# Fitting a nanobody to a bacterial restriction-modification control element

The surface this nanobody covers is made of short stretches of helix and the loops beside them, with an exposed phenylalanine among charged and polar side chains. It belongs to our target, a bacterial restriction-modification system control element.

Target sequence: MGTHSPLIGYLNTSIFTSVKKNKILVQIGENIRVARLKQNLSQEQLSFKAGLDRSYVGGVERGERNIAAVNLIKIAEALNIKPALLLNDVSSHKEK

Starting nanobody: EVQLVESGGGLVQAGGSLRLSCAASGRTFSTQQYGWFRQAPGKERTFVARIKVPEGSTYYADSVKGRFTISRDNAKNTVYLQMNSLKPEDTAIYYCAATVRIGIFTINIYWGQGTQVTVSS

The predicted pose of the binder on its target:
């Protein structure tokens, strides 16, 4: 009785509340993912090349992590591109 | 360029141990890290362990933590993977890998030919 009612109600409320992702981080993550896929790299291979954990790289690609600038550089180097390309079309402005 | 040659694979009973070696040659002074990946039949190649050069910091996949140890002998340009408490799910081709900076924004991965590890129950 007690384990179901209050816990279930709390979980239902939490599940119904969607987590809003930062649009800048989503845009950066999408740029990374597109560049990685163009080079036929798995997330594990990109992580190895960048010297980063796979869970970190996965979270960055999904827009769930506020990537540190040093790590953005490491990822760009692992993708063999200039870091600026990972910021393409990234804006705080609502339009895109 | 870097050449990597693995050795030490074979057949071992569950619970047993193997030590894999990876001999690196060529332009190894620009190598940033060495790693081990593995590929089971019908599956993609997955990360096992890595060691950074020169400081030697290590990182392991969750599935091998506490059982596998990566190490490096600087004098011989050789990387090792000590595999203890082996399980049938560790059966795979094991690949040595190295990342090498070859330009200002260019890092290449070099792979060895692979060595088979088979763990029987």
């Amino acid at each position: 009785m007690g384990t179901h009612s209050p816990l279930i109600g709390y979980l239902n409320t939490s599940i119904f509340t969607s987590v809003k992702k930062n649009k800048i981080l989503v845009q950066i993550g999408e740029n990374i993912r597109v560049a990685r896929l163009k080079q036929n790299l798995s997330q594990e291979q990109l992580s190895f090349k960048a010297g980063l954990d796979r869970s970190y790289v996965g979270g960055v690609e999904r827009g769930e992590r506020n990537i540190a600038a040093v790590n953005l550089i490491k990822i760009a180097e692992a993708l063999n591109i200039k870091p600026a390309l990972l910021l393409n079309d990234v804006s705080s402005h609502k339009e895109k | 360029e870097v050449q990597l040659v693995e050795s030490g694979g074979g057949l071992v009973q569950a619970g047993g141990s193997l030590r894999l070696s990876c001999a690196a040659s060529g332009r190894t002074f620009s190598t940033q890290q060495y790693g081990w990946f593995r590929q089971a039949p019908g599956k993609e190649r997955t990360f096992v362990a890595r060691i950074k050069v020169p400081e030697g910091s290590t990182y392991y996949a969750d599935s091998v933590k506490g059982r596998f140890t990566i190490s490096r002998d600087n004098a011989k340009n050789t990387v090792y993977l000590q595999m203890n408490s082996l399980k049938p799910e560790d059966t795979a081709i094991y690949y040595c890998a190295a990342t090498v900076r070859i330009g200002i924004f260019t890092i290449n991965i070099y792979w060895g030919q692979g060595t088979q590890v088979t763990v029987s129950s």

Residues are numbered sequentially along each chain, not by an antibody scheme. The structures here are models, and every effect on binding is computed rather than measured.

At the start, the nanobody's three binding loops (CDR1, CDR2 and CDR3) and part of its framework gather around the target's Phe48, while CDR3 also reaches the target's Glu77, Asn80 and Pro83. In each round, a script makes a substitution in the template, meaning the best design so far. The template changes only when a variant beats it.

## Round 1: Ile107Phe

Ile107, in the binder's CDR3, packs against the target's Lys49 and Glu77, and its backbone hydrogen-bonds to the target's Lys49 and Asn80. Is the effect of Ile107Phe on affinity positive, negative or null?

Prediction: Strongly negative. The variant has no reliable docked position, so its contacts are unknown. A rigid ring may be too bulky where the backbone lies so close to the target.

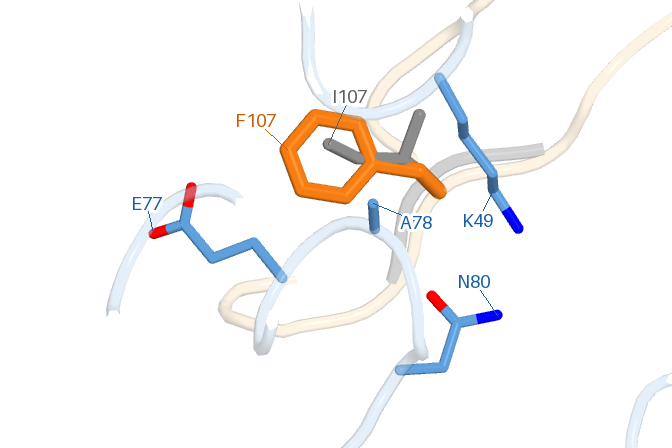
Ile107Phe beside the target's Lys49, Glu77, Ala78 and Asn80, with the old side chain gray, the new one orange and target residues blue. Each close-up shows one of several predicted models, with close polar atoms joined by dashes; a bond that most other predictions lack is treated as absent in the text.

## Round 2: Arg101Phe

The binder's Arg101, also in CDR3, forms a salt bridge with the target's Glu77. Is it correct to say that Arg101Phe outperforms the template?

Prediction: Incorrect; it underperforms. The model cannot place this variant with confidence. Phenylalanine has no charge to offer a carboxylate, so losing the salt bridge is a plausible cause.

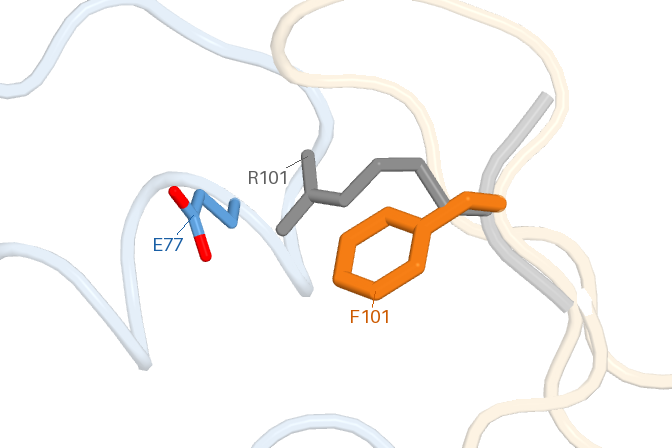
Arg101Phe with the target's Glu77.

## Round 3: Tyr59Arg

In CDR2, the binder's Tyr59 rests against the target's Asp53. True or false: Tyr59Arg binds less tightly than the template.

Prediction: False; binding is roughly equal. Arginine keeps the packing and adds a salt bridge to Asp53. Exposed charges give up favorable contacts with water when they pair, which may cancel the gain. The template keeps tyrosine.

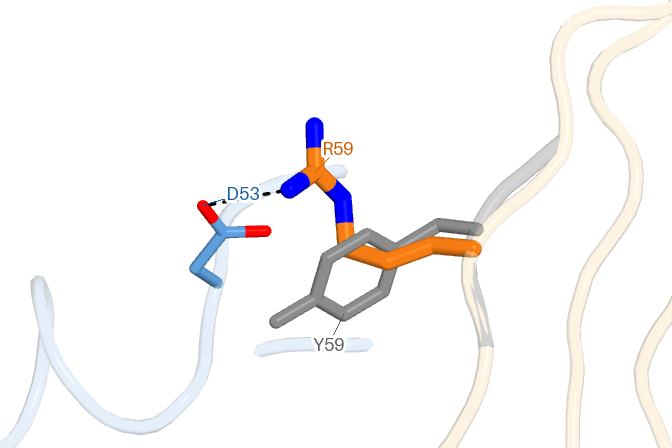
Tyr59Arg with the target's Asp53.

## Round 4: Gly35Pro

Gly35, in the binder's CDR1, only grazes the target's Phe48. Is Gly35Pro tolerated without loss of affinity?

Prediction: No, affinity falls sharply, and no dependable complex emerges. Proline adds bulk and restricts the backbone, and either could disturb the fit around Phe48.

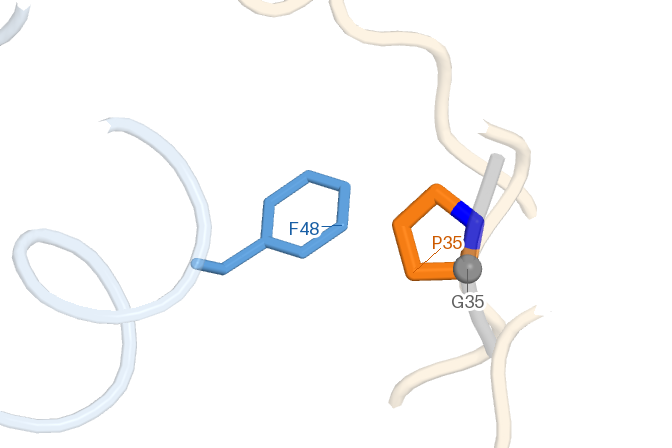
Gly35Pro with the target's Phe48.

## Round 5: Thr99Ala

The binder's Thr99, in CDR3, packs against the target's Phe48 and Lys49. Does Thr99Ala have a positive, negative or null effect on affinity?

Prediction: Positive. Alanine stays against Phe48 but no longer reaches Lys49. Elsewhere, the binder's Gln33 gains a hydrogen bond to the backbone of Lys49, and its Phe37 now packs against the target's Glu44 and Gln45. Trimming the branched side chain seems to let the surfaces settle closer together. Thr99Ala joins the template.

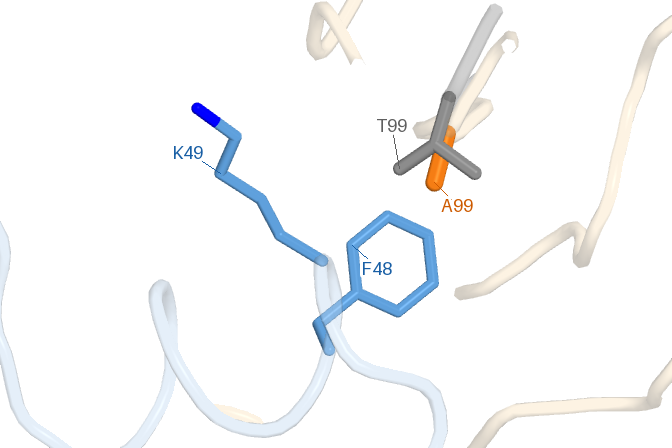
Thr99Ala with the target's Phe48 and Lys49.

## Round 6: Ala98Tyr

Next door, the binder's Ala98 makes only glancing contact with the target's Phe48. Would it be correct to say that Ala98Tyr outperforms the new template?

Prediction: Incorrect; it binds more weakly. Tyrosine gets no better hold on Phe48. Meanwhile, the binder's Gln33 loses its hydrogen bonds to the backbone of the target's Phe48 and Lys49, and its Thr106 slips off the target's Asn80. The larger side chain probably displaces the neighboring loops.

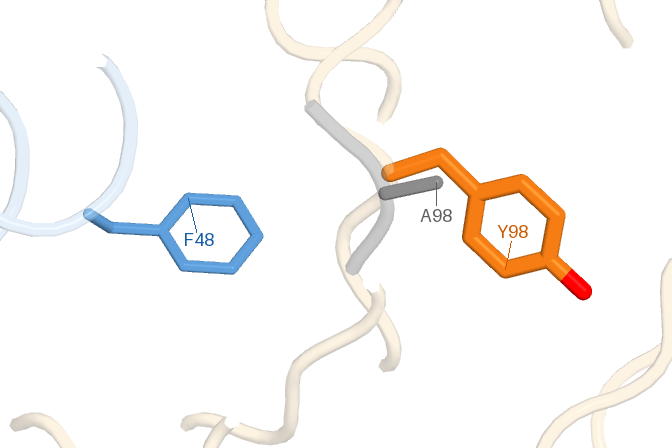
Ala98Tyr with the target's Phe48.

## Round 7: Tyr59His

The binder's Tyr59 still lies against the target's Asp53. True or false: Tyr59His weakens binding relative to the template.

Prediction: False; the two bind about equally. Histidine also packs against Asp53. Since tyrosine, arginine and histidine all perform alike, the position appears undemanding, and tyrosine stays.

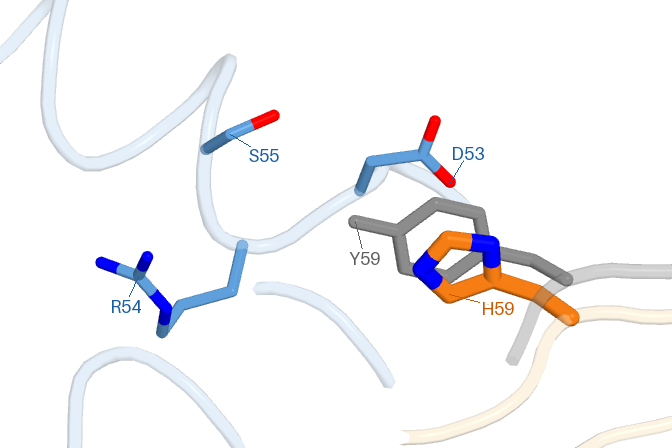
Tyr59His with the target's Asp53, Arg54 and Ser55.

## Round 8: Gly35Arg

The binder's Gly35 has no side chain and just brushes the target's Phe48. Can the template take Gly35Arg without losing affinity?

Prediction: No, the loss is large. The model finds no convincing way to dock the variant. Arginine and proline have little in common chemically, which suggests that the trouble is lack of room.

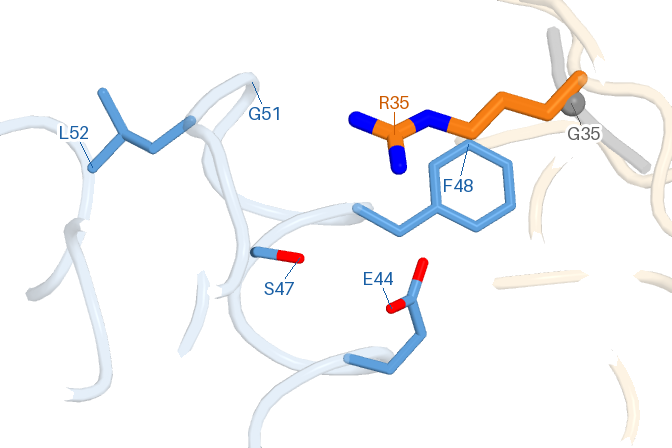
Gly35Arg with the target's Glu44, Ser47, Phe48, Gly51 and Leu52.

## Round 9: Ala97Met

At the base of CDR3, the binder's Ala97 packs against the target's Phe48. Is the effect of Ala97Met positive, negative or null?

Prediction: Negative, by a wide margin, and the binding mode becomes uncertain. Methionine often pairs well with aromatic rings, but here a methyl group already reaches Phe48. A longer chain probably takes up space the ring needs.

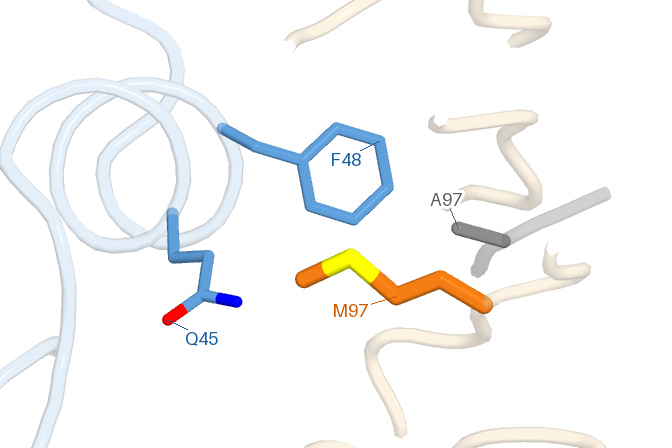
Ala97Met with the target's Gln45 and Phe48.

## Round 10: Ile107Thr

In the current template, the binder's Ile107 packs against the target's Glu77 and makes backbone hydrogen bonds to its Lys49 and Asn80. Is it correct that Ile107Thr outperforms the template?

Prediction: Incorrect; it falls short. The backbone bonds survive, but the packing against Glu77 goes, as does the contact between the binder's Thr106 and Asn80. Threonine is branched like isoleucine, yet smaller and more polar. Together with the phenylalanine result, this suggests a site suited to a medium-sized aliphatic group.

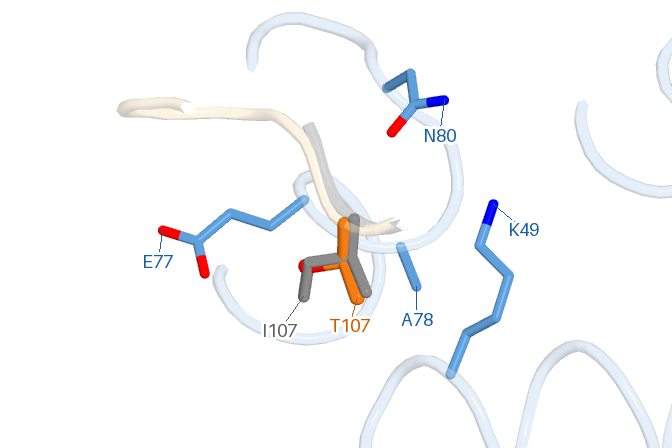
Ile107Thr with the target's Lys49, Glu77, Ala78 and Asn80.

## Round 11: Gly35Phe

We return to the binder's Gly35 and its faint contact with the target's Phe48. True or false: Gly35Phe binds less tightly than the template.

Prediction: True, and far less tightly. No trustworthy complex is found. Aromatic rings can stack favorably, but there seems to be no space for another one here.

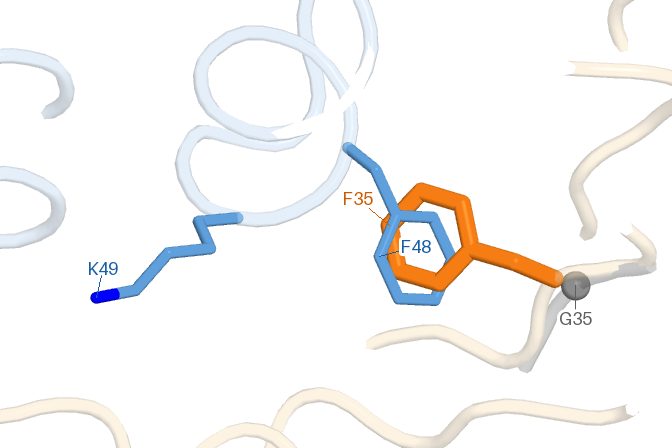
Gly35Phe, laid onto the earlier design's pose, with the target's Phe48 and Lys49.

## Round 12: Tyr34Val

The binder's Tyr34, in CDR1, has only marginal contact with the target's Phe48. Is Tyr34Val tolerated without loss of affinity?

Prediction: Yes, with affinity essentially unchanged. Valine is just as peripheral to Phe48, so the tyrosine ring probably contributes little to the interface. The template is left as it is.

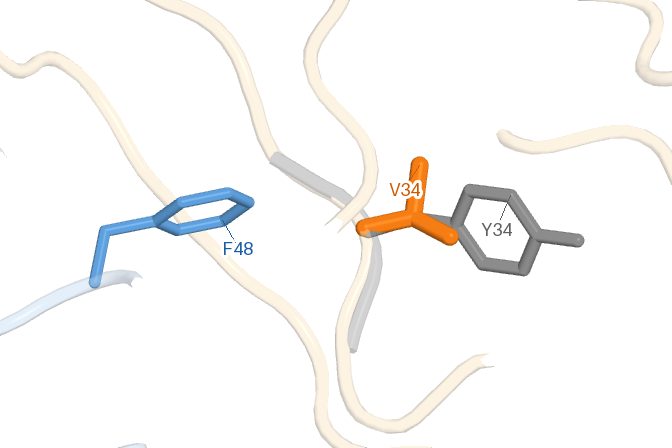
Tyr34Val with the target's Phe48.

## Round 13: Ile109Asp

Ile109, in the binder's CDR3, packs against the target's Phe48 and Lys49. Is the effect of Ile109Asp on affinity positive, negative or null?

Prediction: Negative. Aspartate keeps contact with Lys49 and forms a salt bridge to it, and the binder's Ile107 gains a backbone-to-backbone hydrogen bond with the target's Glu77. However, the packing against Phe48 disappears, and the binder's Phe37 leaves the target's Gln45. The new polar contacts apparently cannot make up for the lost nonpolar cover.

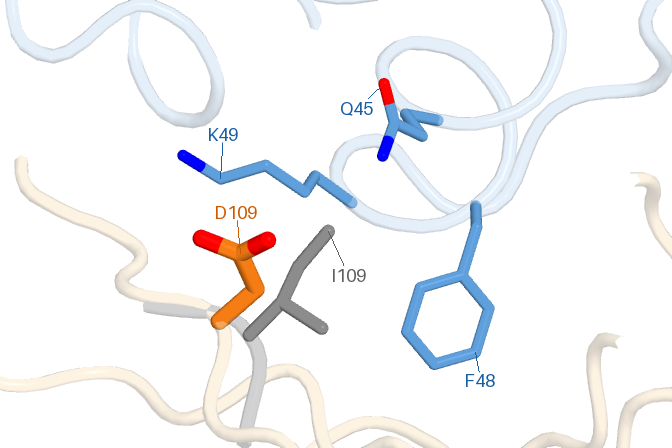
Ile109Asp with the target's Gln45, Phe48 and Lys49.

## Round 14: Gln33Glu

The binder's Gln33, in CDR1, packs against the target's Phe48 and hydrogen-bonds to the backbone of both Phe48 and Lys49. Is it correct to say that Gln33Glu beats the template?

Prediction: Incorrect; it does far worse, and its placement on the target is unresolved. Glutamine's amide can donate hydrogen bonds to backbone carbonyls. Glutamate has nearly the same shape but normally cannot donate, and it likely brings a negative charge up against those oxygens.

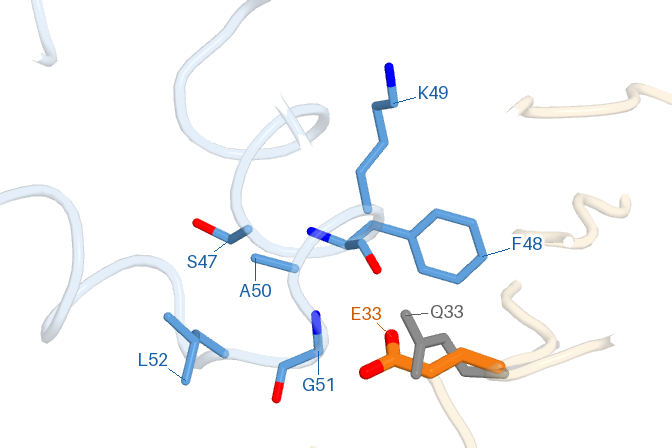
Gln33Glu, laid onto the earlier design's pose, with the target's residues from Ser47 through Leu52.

## Round 15: Gly35Trp

The binder's Gly35 remains at the very edge of contact with the target's Phe48. True or false: Gly35Trp binds more weakly than the template.

Prediction: True, by a large margin. Again the model settles on no credible arrangement. Proline, arginine, phenylalanine and tryptophan all fare badly, consistent with a need for glycine's small size or its backbone freedom.

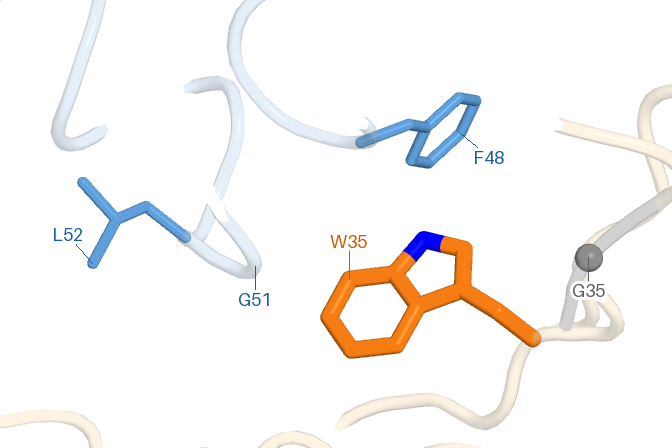
Gly35Trp with the target's Phe48, Gly51 and Leu52.

## Round 16: Tyr34Phe

The binder's Tyr34 skims the target's Phe48, and Tyr34Phe removes only its hydroxyl group. Is this tolerated without loss of affinity?

Prediction: Yes, affinity holds about level. Phenylalanine likewise hardly meets Phe48. The binder's Thr106 loses contact with the target's Asn80, at no evident cost. Tyrosine stays in the template.

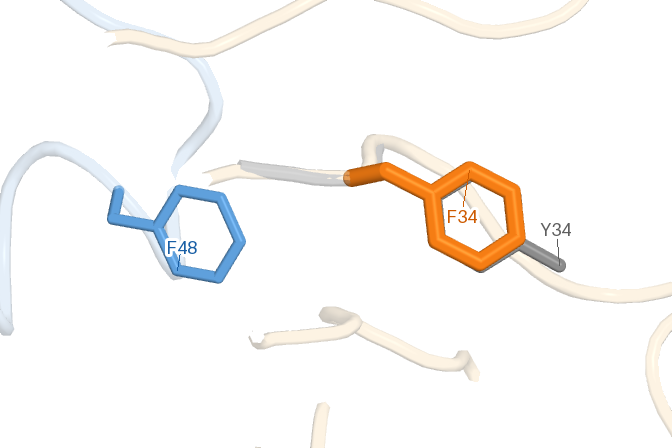
Tyr34Phe with the target's Phe48.

## Round 17: Ile104Ser

In CDR3, the binder's Ile104 makes only the lightest contact with the target's Glu77. Is the effect of Ile104Ser positive, negative or null?

Prediction: Null. Serine is equally remote from Glu77. This position probably lies outside the working interface, and the substitution is not kept.

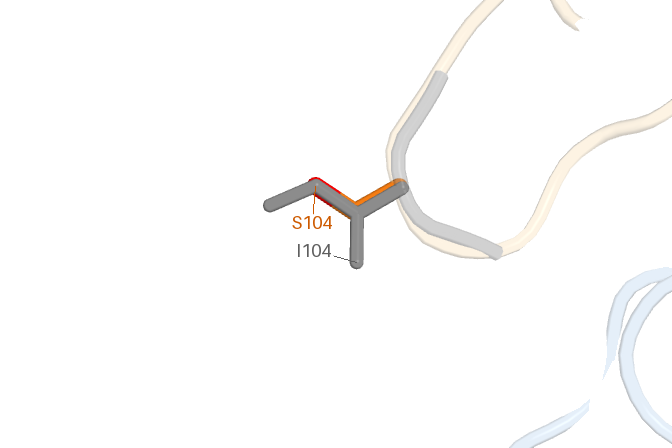
Ile104Ser, with no target residue close enough to be drawn.

## Round 18: Thr106Met

The binder's Thr106, in CDR3, packs against the target's Asn80. Is it correct to say that Thr106Met outperforms the template?

Prediction: Correct; it binds more tightly. Methionine also packs against Asn80, so the contacts alone do not explain the gain. Its longer, flexible side chain may fit that surface more closely. Thr106Met joins the template.

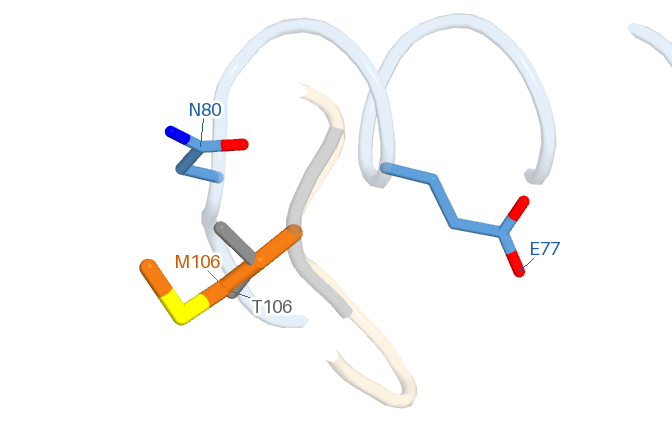
Thr106Met with the target's Glu77 and Asn80.

## The final design

The best design carries Thr99Ala and Thr106Met. It is predicted to bind far better than the starting nanobody, though the modelled interface is only moderately confident.

Final sequence: EVQLVESGGGLVQAGGSLRLSCAASGRTFSTQQYGWFRQAPGKERTFVARIKVPEGSTYYADSVKGRFTISRDNAKNTVYLQMNSLKPEDTAIYYCAAAVRIGIFMINIYWGQGTQVTVSS

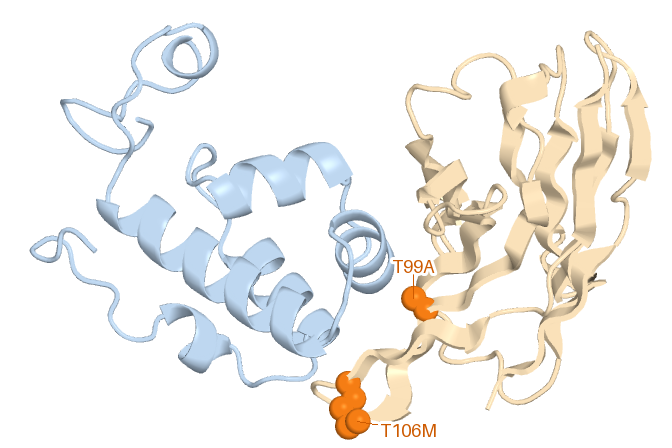
The whole final complex, with the target pale blue, the binder pale orange and the side chains changed by Thr99Ala and Thr106Met as orange spheres.

## What this target wants from a binder

The predictions favor a close, largely nonpolar fit around the target's Phe48. The binder does best with small residues at Gly35, Ala97, Ala98 and Ala99, an aliphatic side chain at Ile109, and an amide at Gln33 to bond with the target's backbone. Its Phe37, Phe47 and Arg50 also contact this helix in the model, but are untested.

Around the target's Glu77 and Asn80, the predictions favor a positive charge at the binder's Arg101, isoleucine at position 107 and methionine over threonine at 106. Binder positions 34, 59 and 104 accept the replacements tried, with no clear gain.

The changes to avoid, by these predictions, are added bulk beside the target's Phe48, an acid in place of the binder's Gln33 or Ile109, loss of its Arg101 charge, and an aromatic or small polar residue at its position 107. Neither substitution that adds a salt bridge improves computed binding, while the two that do improve it each replace a threonine with a nonpolar side chain.